User: What is the target, and where does the binder sit on it?

Reply: It is a muconolactone isomerase domain-containing protein from Streptomyces. The site combines a helical face with neighbouring strands and loops.

User: Here is the target sequence: MSQPPKTSVLAVFATTPHTTEDDIAKVVGAELAHVKELVDAGVIDRGYHRTDRRGAVLLVNAETTDAAKEILDDLPAVKAGVIELASIIPLVPLPLPQG

And the starting nanobody, numbered sequentially rather than by an antibody scheme: QVQLVESGGGSVQAGGSLRLSCAASGNTSILFQVGWFRQAPGKEREGVAALHRIVGTTYYADSVKGRFTVSLDNAKNTVYLQMNSLKPEDTALYYCAASADMYAPISISPKDYNYWGQGTQVTVSA

In silico complex, binder last:
């Protein structure tokens, strides 16, 4: 029997309107440590810088957007009000042709 | 507090090589990217190379691609700029700079950097 498609959650973050570079500097150490834990645990699959504005995009291994949001609300930068979740989108794989 | 100290500058003939070092001290865990910049007399400061400290990606100005290599030694908190096939137009005061902005893409624009060293002189004679 085949397994159901793996579900992922795309989380789009933006810095909050009042965030300064100093605010980022204060949380970056804790944020990197927490993100590393999630990556090592297989919870965060990959991340991207945004080029449209300051922020990030994370691909999270979670079954629902609620499960992903619970995980992401614990991020130090979220708790400090430095970044906020602008969009959250549940995904399943799209089969693409291979070379 | 973060301090950056460049070293390794000097004089060399065209075609030669130099390696610049940027030693970071203080609260260096907050530094997300490190860049090399240069300023020749009468010119604006320009970006040369940048390195994302966590992911290791690099970005180079077109004028130095294939000749310069930026690298990182995390154990020593030191970033290097290996400069090969030097030309007289590479003559400049070279600066190391760093940014704690983990939410911005890699950049060689000076305005995206908020920690700066004092510079080390590189002089390339014909």
């Amino acid at each position: 029997m085949s397994q159901p498609p793996k579900t992922s959650v795309l989380a789009v973050f933006a810095t909050t309107p009042h965030t300064t570079e100093d605010d980022i500097a204060k949380v970056v150490g804790a944020e990197l440590a927490h993100v590393k834990e999630l990556v090592d645990a297989g919870v965060i699959d990959r991340g991207y810088h945004r080029t449209d504005r300051r922020g990030a995009v994370l691909l999270v291994n979670a079954e629902t957007t609620d499960a992903a949001k619970e995980i992401l609300d614990d991020l130090p930068a979220v708790k400090a009000g430095v970044i906020e979740l602008a969009s959250i989108i549940p995904l399943v794989p799209l089969p693409l042709p291979q070379g | 507090q973060v301090q950056l100290v460049e070293s390794g500058g000097g004089s060399v003939q065209a075609g030669g090589s130099l390696r610049l070092s940027c030693a970071a001290s203080g609260n260096t865990s907050i530094l997300f990217q490190v860049g090399w910049f240069r300023q020749a007399p009468g010119k604006e400061r320009e970006g040369v190379a940048a390195l994302h400290r966590i992911v290791g990606t690099t970005y180079y100005a077109d004028s130095v691609k294939g000749r310069f290599t930026v690298s990182l030694d995390n154990a020593k908190n030191t970033v290097y700029l290996q400069m090969n096939s030097l030309k007289p137009e590479d003559t400049a005061l070279y600066y190391c700079a760093a940014s704690a902005d983990m939410y911005a893409p890699i950049s060689i624009s000076p305005k995206d950097y908020n920690y700066w060293g004092q510079g080390t002189q590189v002089t390339v004679s014909a």

How do they meet?

Reply: Every structure and outcome here is a computational prediction, with no assay behind it. The binder's CDR1 and CDR2 touch helical target residues V28 and L32, while CDR3 also reaches target E21, strand residues T15, G55 and I83, and loop residues H49 and R54. Each variant changes the binder and is compared with the reference, the best design so far.

User: Would Y103R/P105D help or hurt the interaction?

Reply: Hurt, by prediction. In CDR3, Y103 lies against target T15, I24, G55 and I83, with a backbone hydrogen bond to G55, while P105 skims the target's H49 loop. The variant has no reliable pose. Charge probably suits the largely nonpolar pocket around 103 poorly, though either change could be responsible.

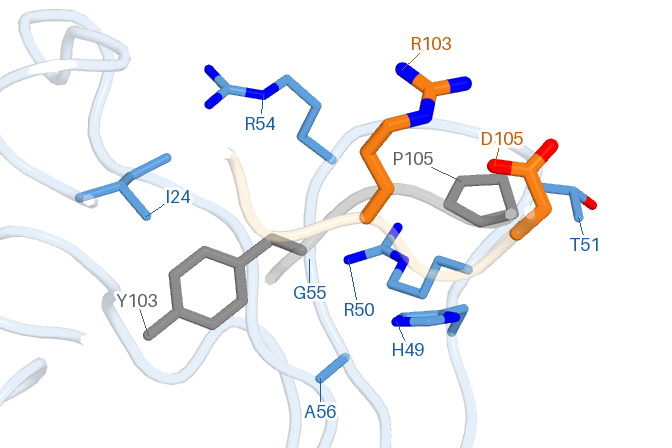
Y103R/P105D overlaid on the reference pose near target I24, H49 and G55, with old side chains gray, new ones orange and target residues blue. These views use one predicted model apiece and draw its polar contacts as dashes; the discussion ignores those that don't recur across predictions.

User: Should H52N/Y115N be considered a gain-of-binding variant?

Reply: Yes, a large gain is predicted, and it becomes the reference. H52 in CDR2 grazes target H49, and Y115 in CDR3 grazes target A25; neither asparagine makes a lasting contact. Binder A100 now reaches target V28, and Y103 reaches target R54. Smaller side chains may let CDR3 settle better, but neither change can be credited alone.

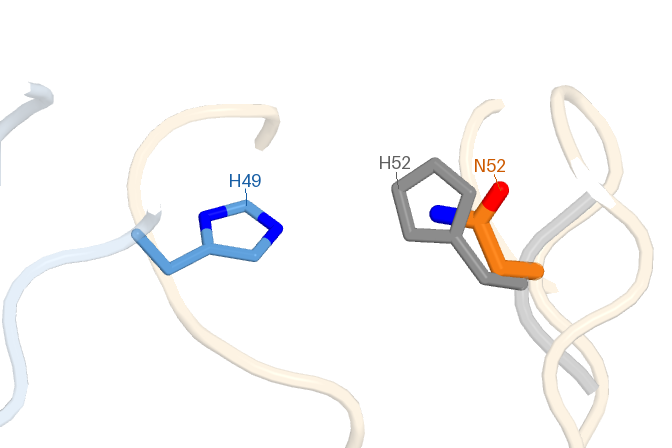
H52N beside target H49.

User: Is binding lost with A100M/P105N?

Reply: Yes, predicted binding declines sharply. CDR3's A100 trades contact with target A25 and V28 for a backbone hydrogen bond to E21. Position 105 moves from target H49 to T51, and binder F32 loses H49 too. Added bulk or the loss of proline's rigidity may displace the loop.

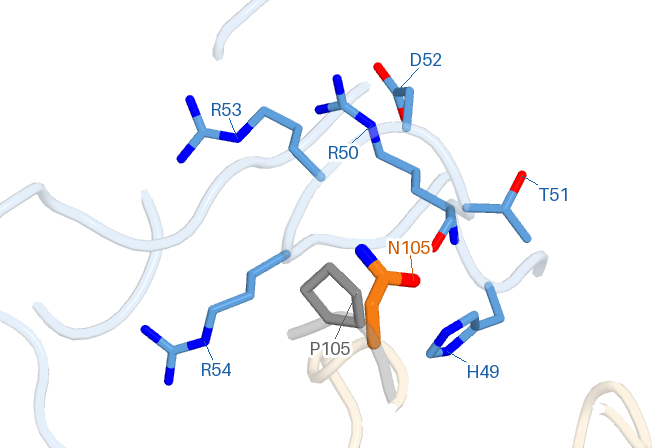
P105N near target H49 and T51, with the old binder overlaid on the new pose.

User: Is it true that I54F/Y103V would leave binding unaffected?

Reply: No, it should drop steeply, and no convincing pose emerges. I54 in CDR2 only brushes target L32, whereas Y103 is deeply engaged. Valine is probably too short to replace that ring, though I54F may contribute.

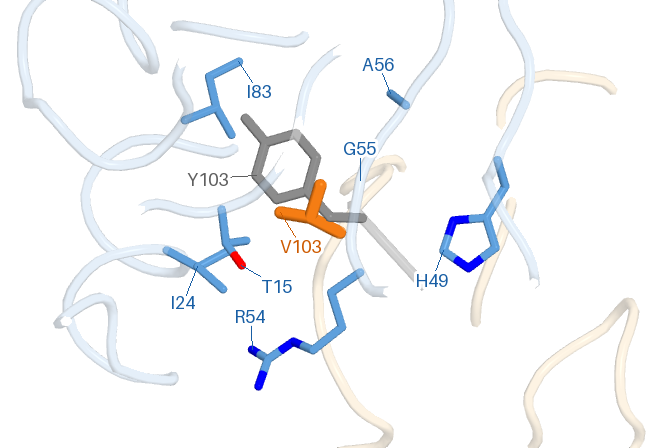
Y103V among target T15, I24, G55 and I83.

User: Might M102L/A104Q be expected to bind more poorly?

Reply: No, binding should be similar, so the reference stays. In CDR3, leucine keeps methionine's contacts with target V28 and E31 but loses L32, which binder I54 picks up. Q104 only skims target H49 and R54. Another aliphatic side chain seems acceptable against this helix.

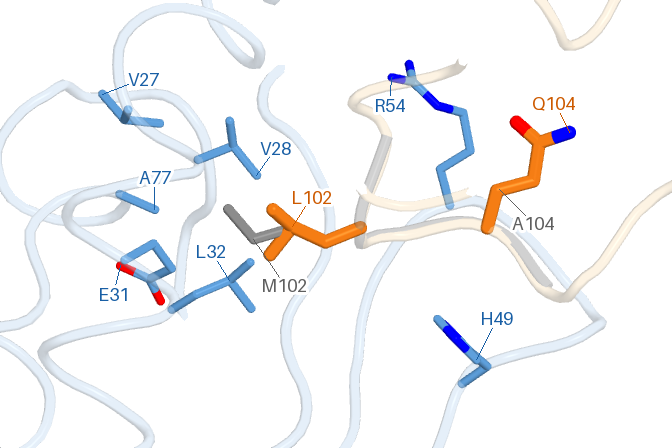
M102L/A104Q near target V28, E31, L32 and H49.

User: Would M102F/A104I help or hurt?

Reply: It is predicted to hurt. F102 keeps target L32 but loses V28 and E31, and binder A100 also loses V28. I104 gains contact with target R54. A rigid ring may follow the helix less well than flexible methionine.

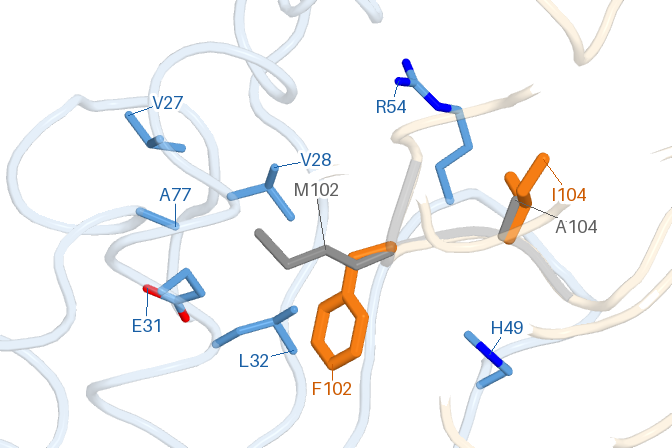
M102F/A104I near target V28, L32 and R54.

User: Does Y103F count as a gain-of-binding variant?

Reply: Yes, it gains predicted binding and is the new reference. The ring keeps target T15, I24, G55 and I83, along with the backbone bond, and exchanges R54 for A77 and V82. Removing the hydroxyl plausibly suits these nonpolar surroundings.

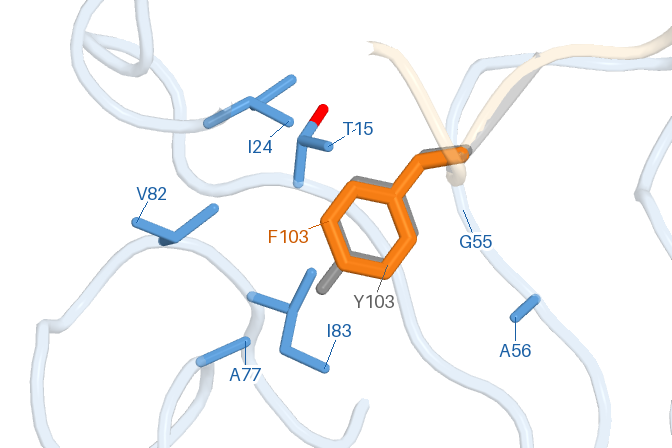
Y103F among target I24, A77, V82 and I83.

User: Is binding lost with A100S?

Reply: Yes, computed binding declines. Serine touches target A25 just as alanine does, so the contacts offer no explanation. A hydroxyl may be costly to bury against that methyl group.

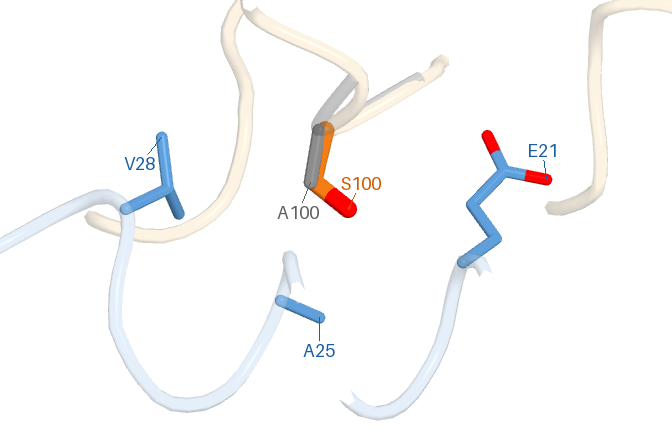
A100S beside target A25 and V28.

User: Would A100S/N115Y leave binding unaffected?

Reply: No, a drop is predicted. S100 again meets target A25, and the restored tyrosine only grazes that residue. Since A100S is unfavourable alone, this says little about position 115.

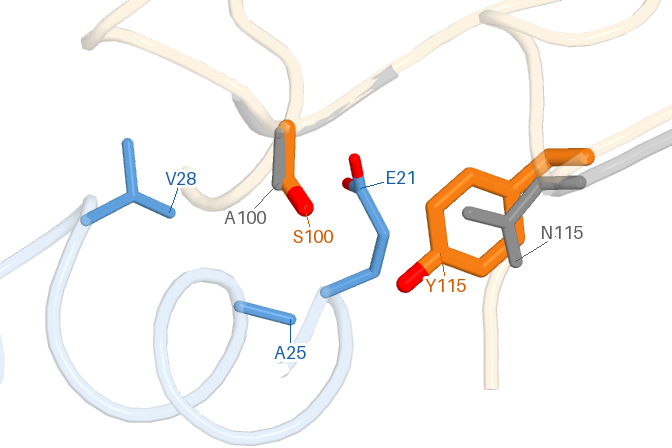
A100S/N115Y near target E21 and A25.

User: Might A104I alone be expected to bind more poorly?

Reply: No, it should bind about as well, and the reference stands. Where alanine brushes target H49, isoleucine makes a backbone hydrogen bond to it and leans on R54, but binder F103 loses target V82. This tolerance points toward M102F as the liability in the earlier pair, although the reference has since changed.

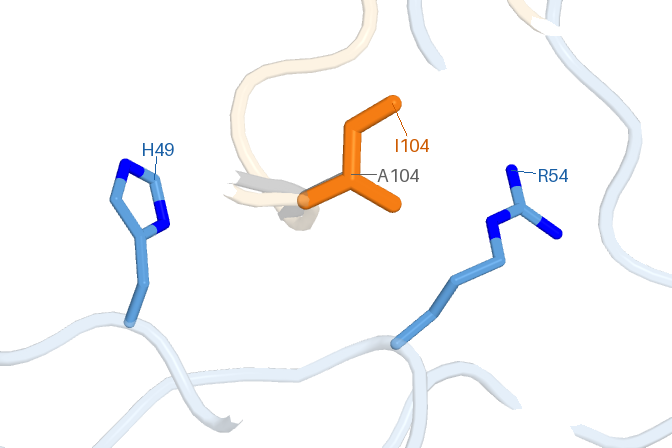
A104I beside target H49 and R54.

User: Would I54L/P105L help or hurt?

Reply: Hurt badly, in the model. Binder position 54 shifts from target L32 to H49, and 105 leaves H49 for target T51, D52 and R53. Binder F32 loses H49, and F103 loses target V82. Despite some new contacts, the rearrangement is unfavourable, again hinting that proline holds CDR3 in shape.

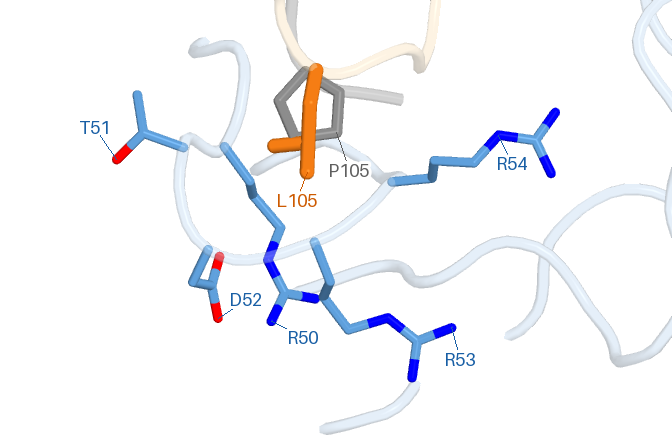
P105L near target T51, D52 and R53, with the old binder overlaid on the new pose.

User: Should S99W/D101R be considered a gain-of-binding variant?

Reply: No, a heavy loss is predicted, with no dependable pose. In CDR3, S99 skims target E21, and D101 forms a salt bridge with target R54 despite the nearby negative E21. Arginine would replace that bridge with repulsion, and tryptophan may crowd the loop.

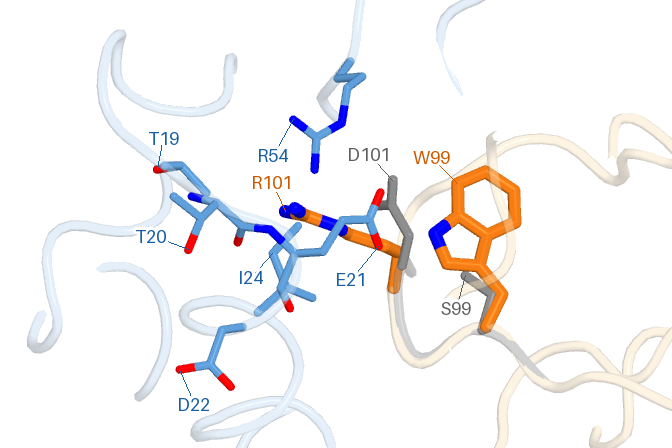
S99W/D101R overlaid on the reference pose near target E21 and R54.

User: Is binding lost with T28I/F32Y?

Reply: No, it is predicted to improve, and this becomes the reference. Both changes are in CDR1, where position 28 has no stable target contact before or after. Y32 keeps phenylalanine's contacts with target L32 and H49 and adds a hydrogen bond to H49, while binder M102 gains a backbone bond to that histidine. The hydroxyl is a plausible cause, but it is not isolated from T28I.

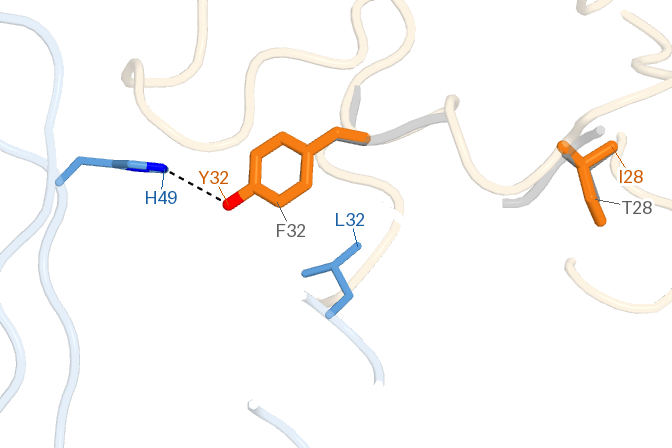
T28I/F32Y, shown with target L32 and H49.

User: Is it true that F103E would leave binding unaffected?

Reply: No, predicted binding collapses and the pose becomes uncertain. Glutamate removes the ring lying against target T15, I24 and I83 and would put a charge in its place. This single change shows how much the model depends on position 103.

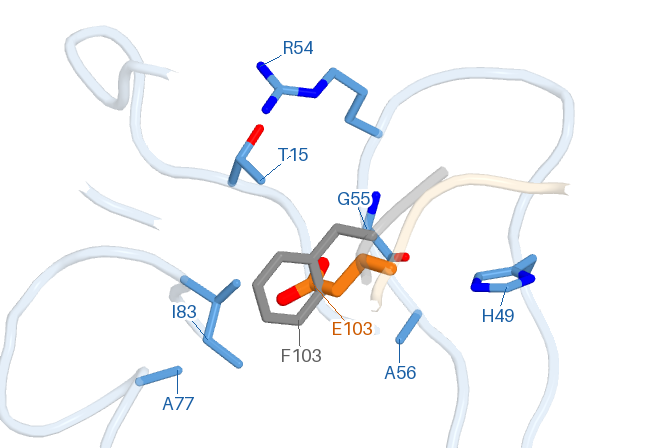
F103E overlaid on the reference pose near target T15, G55 and I83.

User: Might S29Y/D101T be expected to bind more poorly?

Reply: Yes, much poorer binding is expected, without a trustworthy pose. S29 in CDR1 lightly touches target V28 and G29, where tyrosine may not fit. Threonine cannot replace D101's salt bridge to target R54. Either could matter.

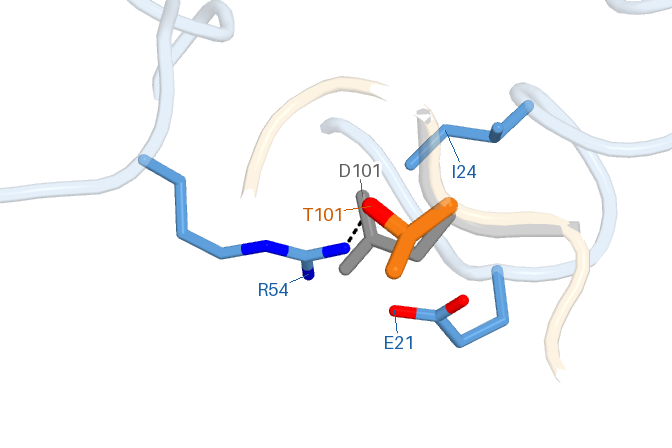
D101T near target E21 and R54.

User: Would D101E/A104V help or hurt?

Reply: It should hurt considerably. E101 keeps the salt bridge to target R54 but presses against E21. V104 keeps the backbone bond to target H49 and adds contact with R54. Binder S99 and A100 gain hydrogen bonds to E21, while Y32 and M102 lose theirs to H49. Since 104 tolerates isoleucine, the longer acid is the likelier cause, so charge alone may not suffice.

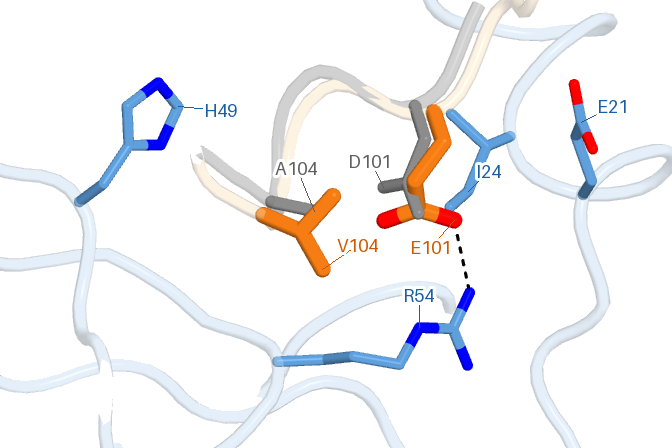
D101E/A104V near target E21, H49 and R54.

User: Is F103Q/P105H a gain-of-binding variant?

Reply: No, it loses much of its predicted binding and has no clear pose. It gives up both the ring in the target's I24 and I83 pocket and the proline against target H49. Glutamine is probably too polar for that pocket, though the changes cannot be separated.

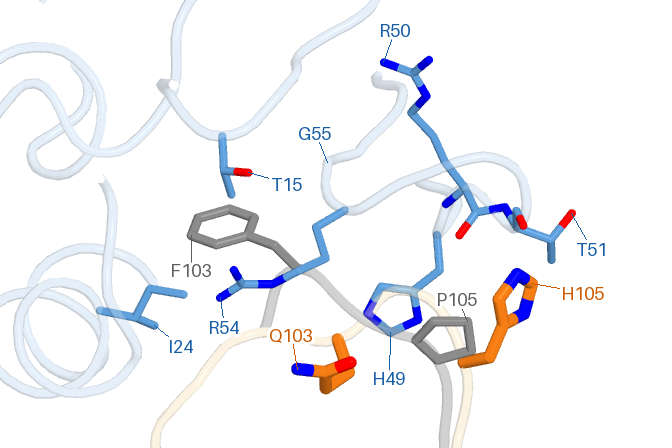
F103Q/P105H overlaid on the reference pose near target I24, H49 and G55.

User: Is binding lost with I54L/A100V?

Reply: Yes, it declines in the prediction. Leucine loosens the binder's hold on target L32, while valine still meets target A25. The different branching at 54 or the extra bulk at 100 may fit less well.

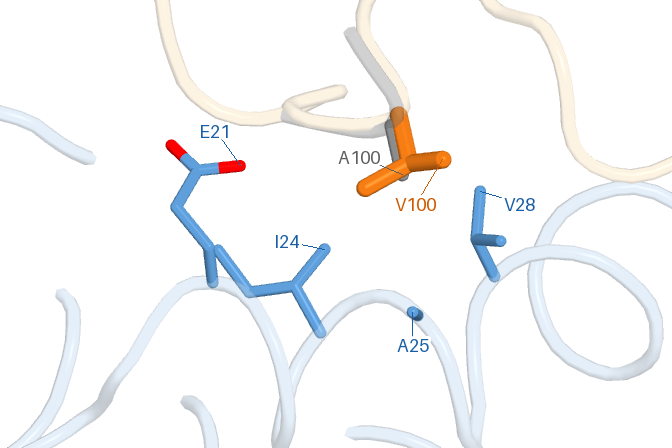
A100V beside target A25 and V28.

User: Would S29D/D101H leave binding unaffected?

Reply: No, a large drop is predicted. D29 loses serine's light touch on target V28 and G29. H101 exchanges the salt bridge to target R54 for a backbone bond to E21. Binder I30 loses target V28 and Y32 loses H49, and new contacts from M102 and F103 apparently do not compensate.

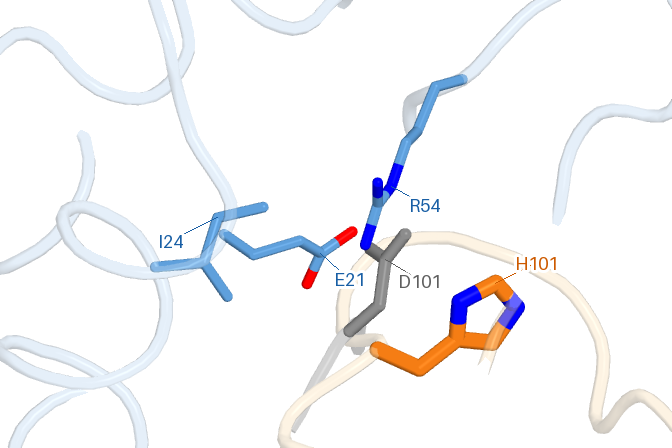
D101H near target E21 and R54.

User: Which design is best overall?

Reply: The one carrying T28I/F32Y/H52N/Y103F/Y115N, which has a confidently modelled interface and is predicted to bind far better than the start.

Its sequence is: QVQLVESGGGSVQAGGSLRLSCAASGNISILYQVGWFRQAPGKEREGVAALNRIVGTTYYADSVKGRFTVSLDNAKNTVYLQMNSLKPEDTALYYCAASADMFAPISISPKDYNNWGQGTQVTVSA

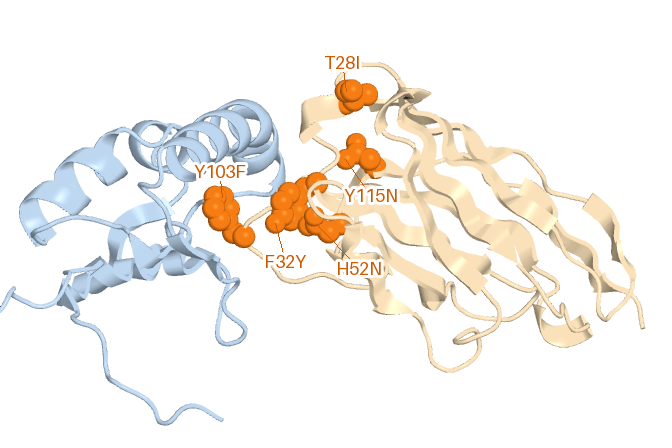
The final complex, with the target pale blue, the binder pale orange and side chains that differ from the start as orange spheres.

User: What does this target want from a binder?

Reply: The predictions favour a CDR3 anchored by a nonpolar ring at 103, with phenylalanine ahead of tyrosine, against target T15, I24 and I83 and backbone-bonded to G55. Around it, they favour aspartate at 101 for target R54, alanine at 100 against target A25, methionine or leucine at 102 along the helix, and proline at 105 by target H49. Position 104 is more forgiving.

Binder I30 and I54 cover target V28 and L32, Y32 hydrogen-bonds to target H49, and N114 to target E21. Asparagines at 52 and 115 are favoured as a pair, as are I28 and Y32.

The predictions argue against charged, strongly polar or short side chains at 103, a polar or larger one at 100, and probably a ring at 102. Every variant replacing D101 or P105 also fares worse, though always alongside another change.